# Mutations in a minibinder against a Paludibacter transcriptional regulator

The target is a putative two-component transcriptional regulator of the winged helix family from Paludibacter, and the sequence shown may be just one domain of it.

Target sequence: MENERIIFKAHSEALEKLLKTPSYTIGAYSIDVQKKTLTLGAETTRLTNKELHLLILLAANPNVMLERKYLLETIWDENNYFNGRSMDVYLCKLRKLLKADTNLIIINIHGKGYKLIAPSK

The binder starts as a 63-residue miniprotein: SREEAEELFGELLKIMKENTKEFYEAFRKVKSREEYRKLERNFREFRKDAADLMRELLEEMLQ

Structure prediction before any mutation:
């Protein structure tokens, strides 16, 4: 229990650091952290907090698997830890949001986690 | 496009099926009212999120 509380605090602090960077790029998209928007060309979409948090975690870690436990502990509070399926729905929504850039692929690594595949340029 | 929305809708249905199974299994293990409240809140939040996405996909398929 104490170790779990320490882990949640450390992951929450990691997210807070990511939120201080004003913008991220993910493929052809740009993310404005303060406005909570995703932009491609002239098209801008508002993001919920969960969508923003997942997107910036993926954008900061392209081509690296993020473990399911890490994502849940970083973005969801302790009470949401028991239901990782909400995260799966948000990842499904992110696939929909990113569909215009066909070079971006979010893959589910068989119950272990998620990975954003993005070209290295 | 309609085909892309249909694929995502199928994926969403699979997620909802697994959530229902996991909710039932977790409910059977609940030992306190606090645990039940946490479980129920998570289930309610999931259903809201899934319903919102489902509505968006259905609207896209009607275009």

The site comprises a loop from Asn79 to Phe82, a helical stretch from Arg85 to Lys96, and Lys99 just beyond. The binder faces it with two helices. Residues numbered up to 63 are the binder's, and all higher numbers are the target's. Every structure and binding effect described here is predicted by computation, not measured. Each trial mutates the working design, the highest-ranked sequence at that point, and is compared with it.

## The target's helical face and its flanks

Trial 1 introduces N19F/E45Q. Asn19, in the binder's first helix, lies against target Arg85, while Glu45, in the second, has no lasting contact. The variant ranks higher and becomes the working design. Phe19 keeps the Arg85 contact and reaches Phe82, and Gln45 stays clear of the target. A ring between an aromatic neighbour and an arginine plausibly buries more surface, although neither mutation is tested alone.

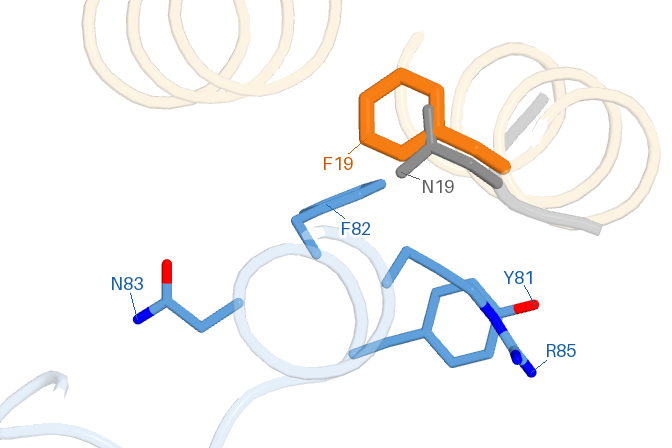
N19F near target Tyr81, Phe82, Asn83 and Arg85, with the old side chain gray, the new one orange and target residues blue. These views use one predicted model apiece and draw its polar contacts as dashes; some don't hold up in repeat predictions, and the text doesn't count them.

Trial 2, E18D/E60N, alters binder Glu18, which rests on Arg85, and Glu60, which forms salt bridges with Lys96 and Lys99. Predicted affinity falls, and the pair is dropped. Asp18 gains a salt bridge to Arg85, but Asn60 only grazes Lys96. The lost charge pairs may contribute, as may the weaker helix-forming tendency of both new residues.

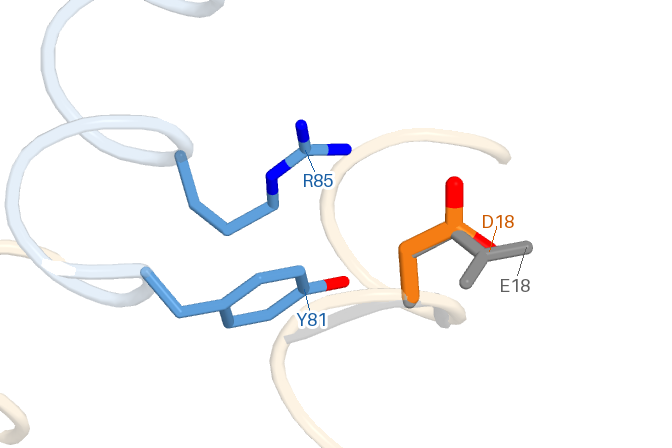
E18D with target Tyr81 and Arg85.

In trial 3, F19R/D49E replaces the binder's ring against Phe82 and Arg85, along with the aspartate that touches and hydrogen-bonds to Tyr90. The design ranks far lower, and its position on the target is too uncertain for contacts to be read. One possible cause is that Arg19 trades aromatic packing for a positive charge beside Arg85.

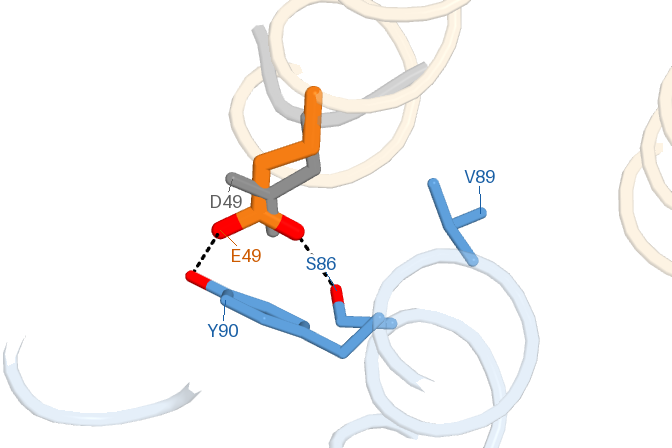
D49E with target Ser86, Val89 and Tyr90.

Trial 4 makes E11L/N42D. Binder Glu11 touches Cys92 and forms a salt bridge with Arg95, and Asn42 leans on Phe82. Predicted affinity falls sharply, again without a reliable model of the complex. Leucine cannot pair with Arg95, but this trial alone cannot assign the loss to either mutation.

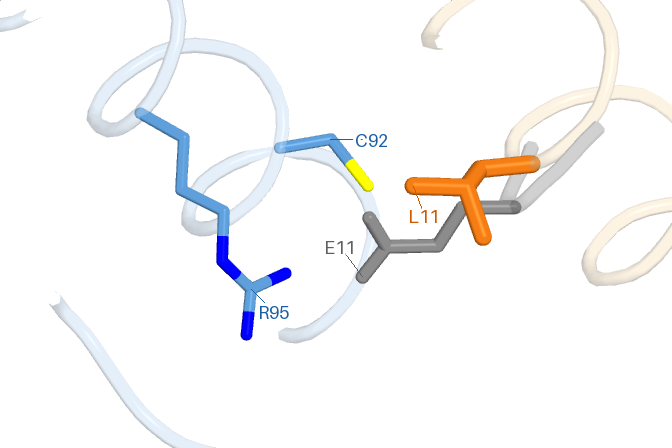
E11L with target Cys92 and Arg95.

Trial 5 tests L53H/E56M in the second helix, where Leu53 sits against Val89, Cys92 and Lys93, and Glu56 pairs with the charge of Lys93. This variant ranks far below the working design, and no dependable binding arrangement emerges. Placing a polar ring on a largely nonpolar patch while removing a neighbouring salt bridge may explain the result.

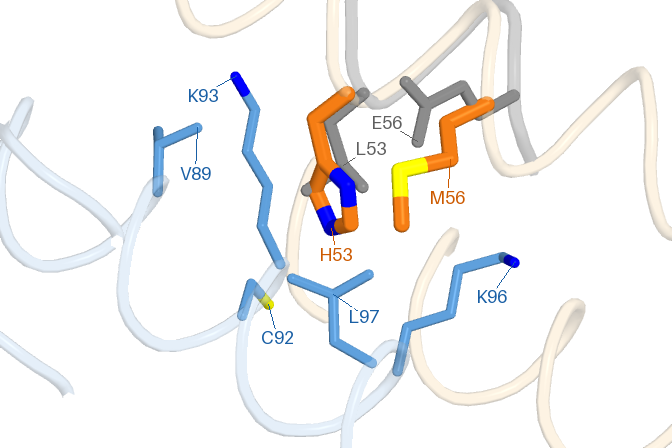
L53H/E56M with target Val89, Cys92, Lys93, Lys96 and Leu97.

## The Asn79–Phe82 loop and the Cys92 patch

Trial 6 applies N42D alone to the binder asparagine that touches Phe82. Predicted affinity rises greatly, and the mutation is carried forward. Asp42 lies against Asn80, Tyr81 and Phe82, hydrogen-bonding to Asn80 and the Tyr81 backbone. Binder Lys38 gains a hydrogen bond to the Asn79 backbone and a contact with Tyr81, and Ala26 shifts from Phe82 to Tyr81, while Leu12 and Glu22 lose contacts with Val89 and Tyr81, respectively. A short carboxylate is a good hydrogen-bond acceptor and probably anchors the loop. The result also implicates E11L in the loss in trial 4.

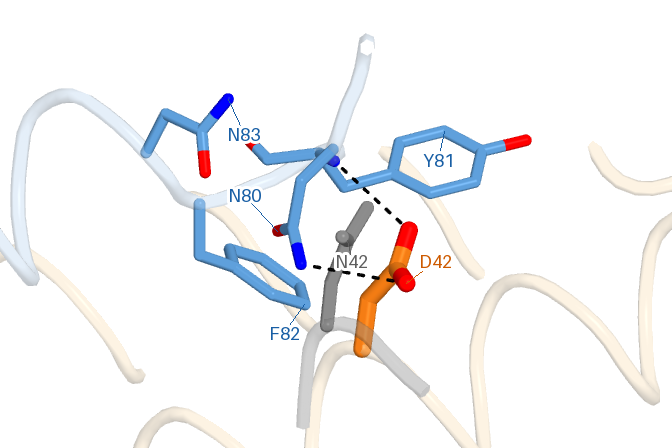
N42D with target Asn80, Tyr81, Phe82 and Asn83.

Trial 7, L8N, changes a first-helix leucine that contacts Cys92, Arg95 and Lys96. The variant ranks lower. Asn8 retains only a marginal contact with Arg95, suggesting that this position needs a nonpolar side chain to cover the cysteine and the carbon stems of the basic residues.

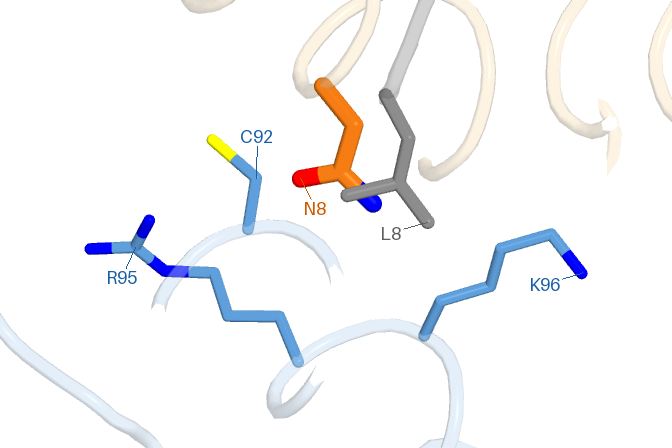
L8N with target Cys92, Arg95 and Lys96.

In trial 8, the mutations are L12M/E60L. Binder Leu12 now just brushes Val89, and Glu60 pairs with Lys96 and Lys99. Predicted affinity is essentially unchanged, so the working design stays. Met12 reaches Val89 and Cys92, Leu53 loses its Val89 contact, and Leu60 scarcely meets either lysine. Gains and losses may cancel, or the Glu60 salt bridges may simply be worth little.

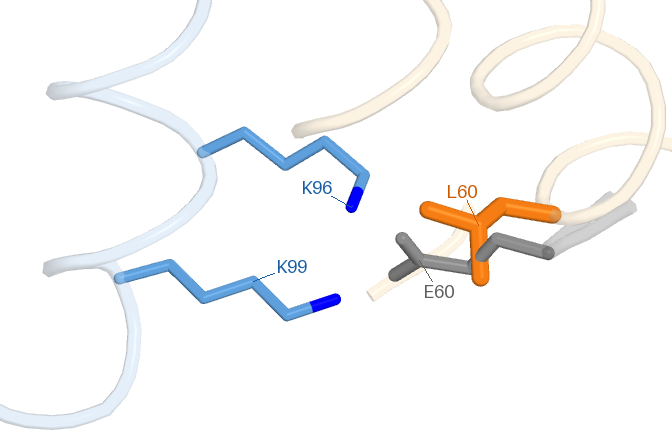
E60L with target Lys96 and Lys99.

Trial 9 combines F43L/L57F. Binder Phe43 has only a glancing contact with Phe82, while Leu57 rests on Lys96. The ranking falls steeply. Leu43 remains peripheral, Phe57 touches both Cys92 and Lys96, and Glu56 gains a salt bridge with Lys93, so the contacts do not explain the loss. Disturbed packing between the binder's own helices is one possibility.

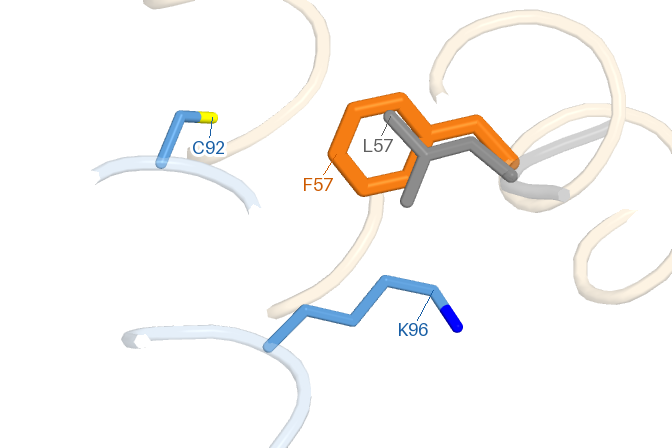
L57F with target Cys92 and Lys96.

Trial 10, L8D/D42E, alters both the binder leucine over Cys92, Arg95 and Lys96 and the aspartate bonded to Asn80 and Tyr81. Predicted affinity falls by a large margin. Asp8 exchanges the leucine's packing for a salt bridge with Lys99. Glu42 stays on the loop and bonds to the Tyr81 and Phe82 backbone, but the Asn80 hydrogen bond passes to Lys38, and Phe46 loses contact with Ser86. A polar residue at position 8 is probably costly, as in trial 7, and the longer acid at 42 may add to the penalty.

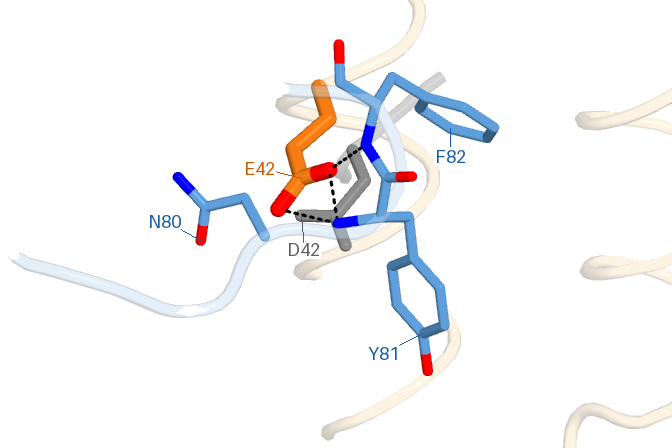
D42E with target Asn80, Tyr81 and Phe82.

## Around Tyr81, Phe82 and Lys99

Trial 11 introduces S1E/F23Y. The binder's terminal Ser1 grazes Lys99, and Phe23 lies against Phe82. The pair ranks lower. Glu1 and Tyr23 make the same contacts as their predecessors, leaving the cause unclear, though the added hydroxyl may be awkward to accommodate near Phe82.

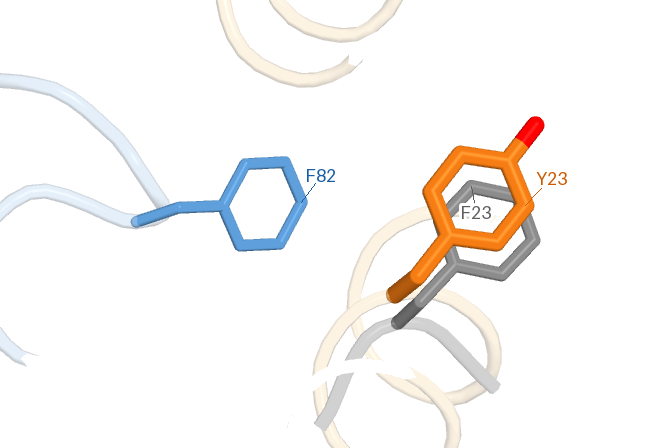
F23Y with target Phe82.

Trial 12 makes E4A/K38R. Binder Glu4 is at the edge of contact with Lys99, while Lys38 hydrogen-bonds to the Asn79 backbone and touches Tyr81. The ranking hardly moves, and neither mutation is kept. Ala4 settles against Lys99, whereas Arg38 gives up the hydrogen bond and only skims Tyr81. Unless these effects offset each other, both positions appear tolerant.

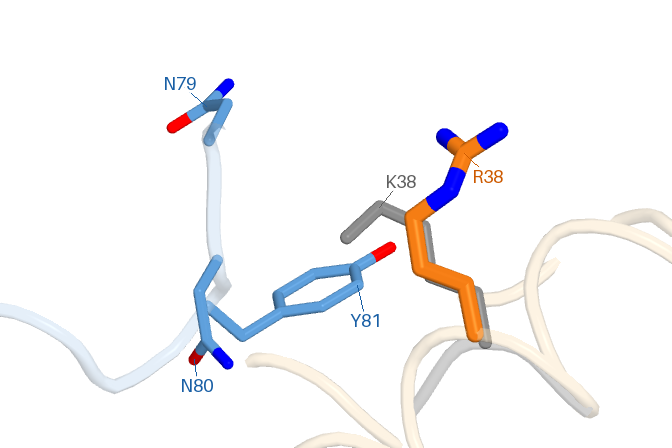
K38R with target Asn79, Asn80 and Tyr81.

In trial 13, F23A/D49E changes binder Phe23, against Phe82, and Asp49, which now hydrogen-bonds to Ser86 and touches Tyr90. Predicted affinity rises, and this variant becomes the working design. Ala23 and Glu49 preserve those contacts, Phe43 gains one with Phe82, and Glu60 loses its salt bridge to Lys96. The smaller residue at 23 may let Phe82 settle closer to the second helix, and glutamate generally suits helices better than aspartate, but the two contributions are not separated. Tolerance of Glu49 here makes F19R the likelier source of the loss in trial 3.

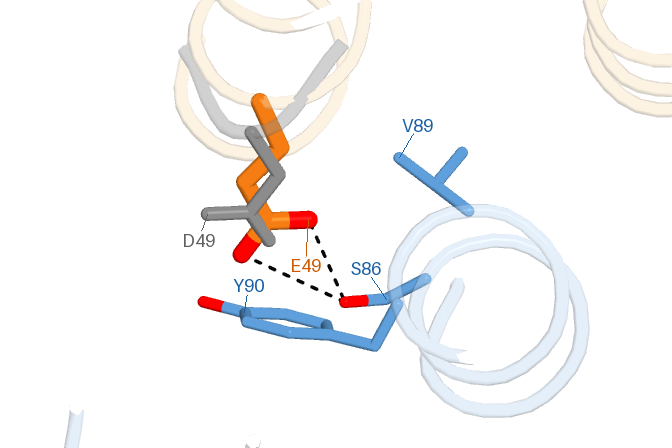
D49E with target Ser86, Val89 and Tyr90.

Trial 14, L39V, shortens a binder leucine that contacts Tyr81 and Phe82. The variant ranks about level with the working design and is not adopted. Val39 still meets both rings, and new contacts join Ala26 to Phe82, Glu35 to Tyr81 and Glu60 to Lys96. Either aliphatic side chain seems adequate here, and the extra contacts bring no evident benefit.

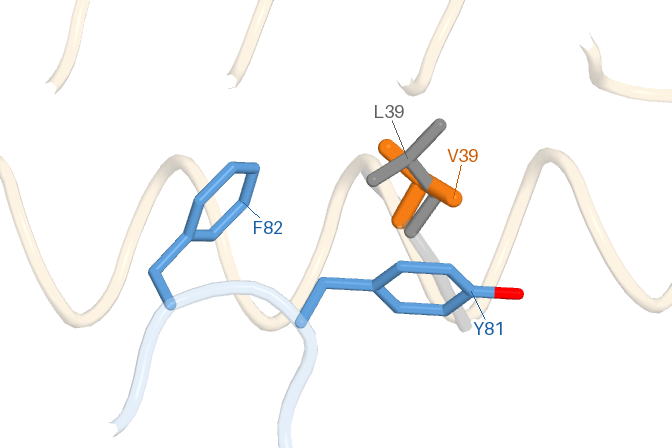
L39V with target Tyr81 and Phe82.

## Around Arg95 and Val89

Trial 15 tests L8N/E11R. Binder Leu8 covers Cys92, Arg95 and Lys96, and Glu11 now touches Cys92 without a salt bridge to Arg95. Predicted affinity falls. Asn8 contacts Cys92 and Arg95 and hydrogen-bonds to the Cys92 backbone, while Arg11 brings its positive charge against Arg95. Glu49 loses Tyr90, and Leu57 loses Lys96 as Glu60 moves against that lysine. The new hydrogen bond apparently cannot offset reduced nonpolar packing and likely repulsion.

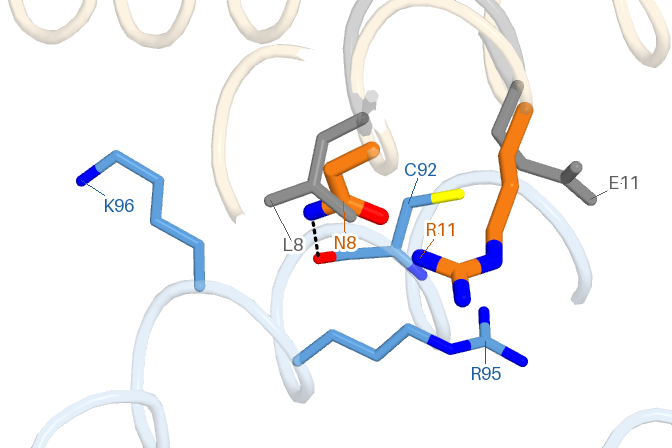
L8N/E11R with target Cys92, Arg95 and Lys96.

Trial 16 introduces E35A/F46H. Binder Glu35 makes slight contact with Tyr81, whereas Phe46 spans Arg85, Ser86 and Val89. The design ranks much lower. Ala35 leaves the interface, and His46 contacts Phe82 and Arg85 but no longer Ser86 or Val89. Lys38 loses Tyr81 and Glu49 loses Tyr90, although Leu12 regains Val89 and Gln45 hydrogen-bonds to Glu78. Losing the central nonpolar ring is the more plausible cause, but it is not isolated.

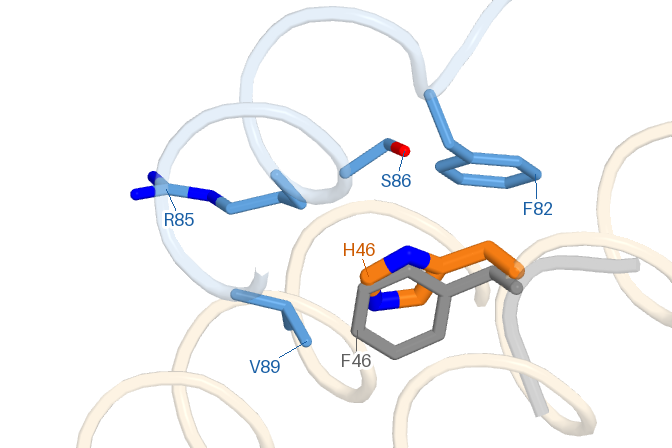
F46H with target Phe82, Arg85, Ser86 and Val89.

Trial 17 applies E11R alone to the binder glutamate beside Cys92. It ranks lower than the working design. Arg11 again lies against Arg95, so like-charge repulsion is a reasonable explanation. Together with E11L, this suggests that an acid suits the position even when no steady salt bridge is modelled.

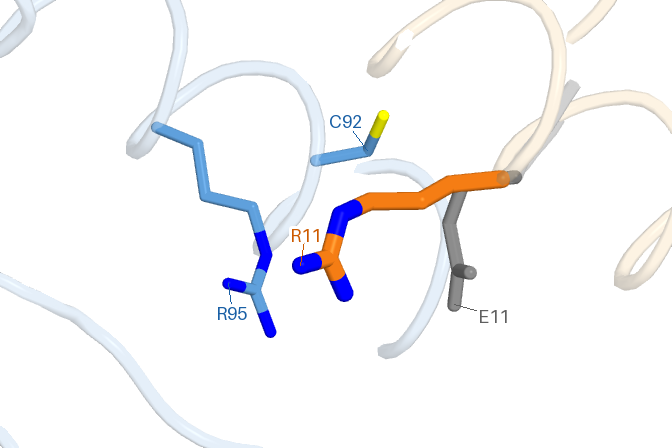
E11R with target Cys92 and Arg95.

## The interface as a whole

The best design overall is that of trial 13, carrying N19F/F23A/N42D/E45Q/D49E. It ranks far above the starting design, and its interface is predicted with confidence.

Final sequence: SREEAEELFGELLKIMKEFTKEAYEAFRKVKSREEYRKLERDFRQFRKEAADLMRELLEEMLQ

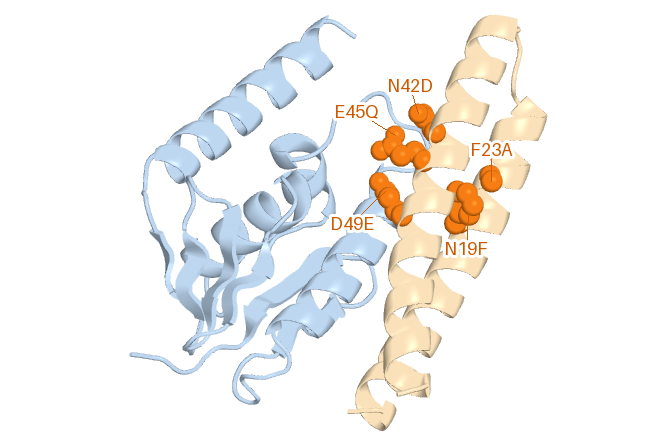
The final complex, with the target pale blue, the binder pale orange and side chains that differ from the start as orange spheres.

At the target's loop, the predictions favor a short acid at binder position 42, bonded to Asn80 and the Tyr81 backbone. This is the only gain traced to a single mutation. Around Tyr81 and Phe82 they favor phenylalanine at 19 and leucine or valine at 39, and they favor alanine at 23 when paired with glutamate at 49, which faces Ser86 and Tyr90.

Along the target's helix, the predictions favor a nonpolar strip of Leu8, Phe46, Leu53 and Leu57, together with the untested Ile15, covering Val89, Cys92 and the stems of the basic residues. Binder glutamates border this strip, with 18 and 22 near Arg85, 11 near Arg95, and 56 and 60 near the lysines. Positions 4, 12, 38 and 60 appear more flexible, though only in paired trials.

The clearest things to avoid are a polar residue at 8 and the replacement of Glu11 with arginine or leucine. Paired trials also argue against arginine at 19, histidine at 46 or 53, and the F43L/L57F exchange. On this surface, an added salt bridge or hydrogen bond does not reliably raise predicted affinity, particularly when it comes at the cost of nonpolar packing.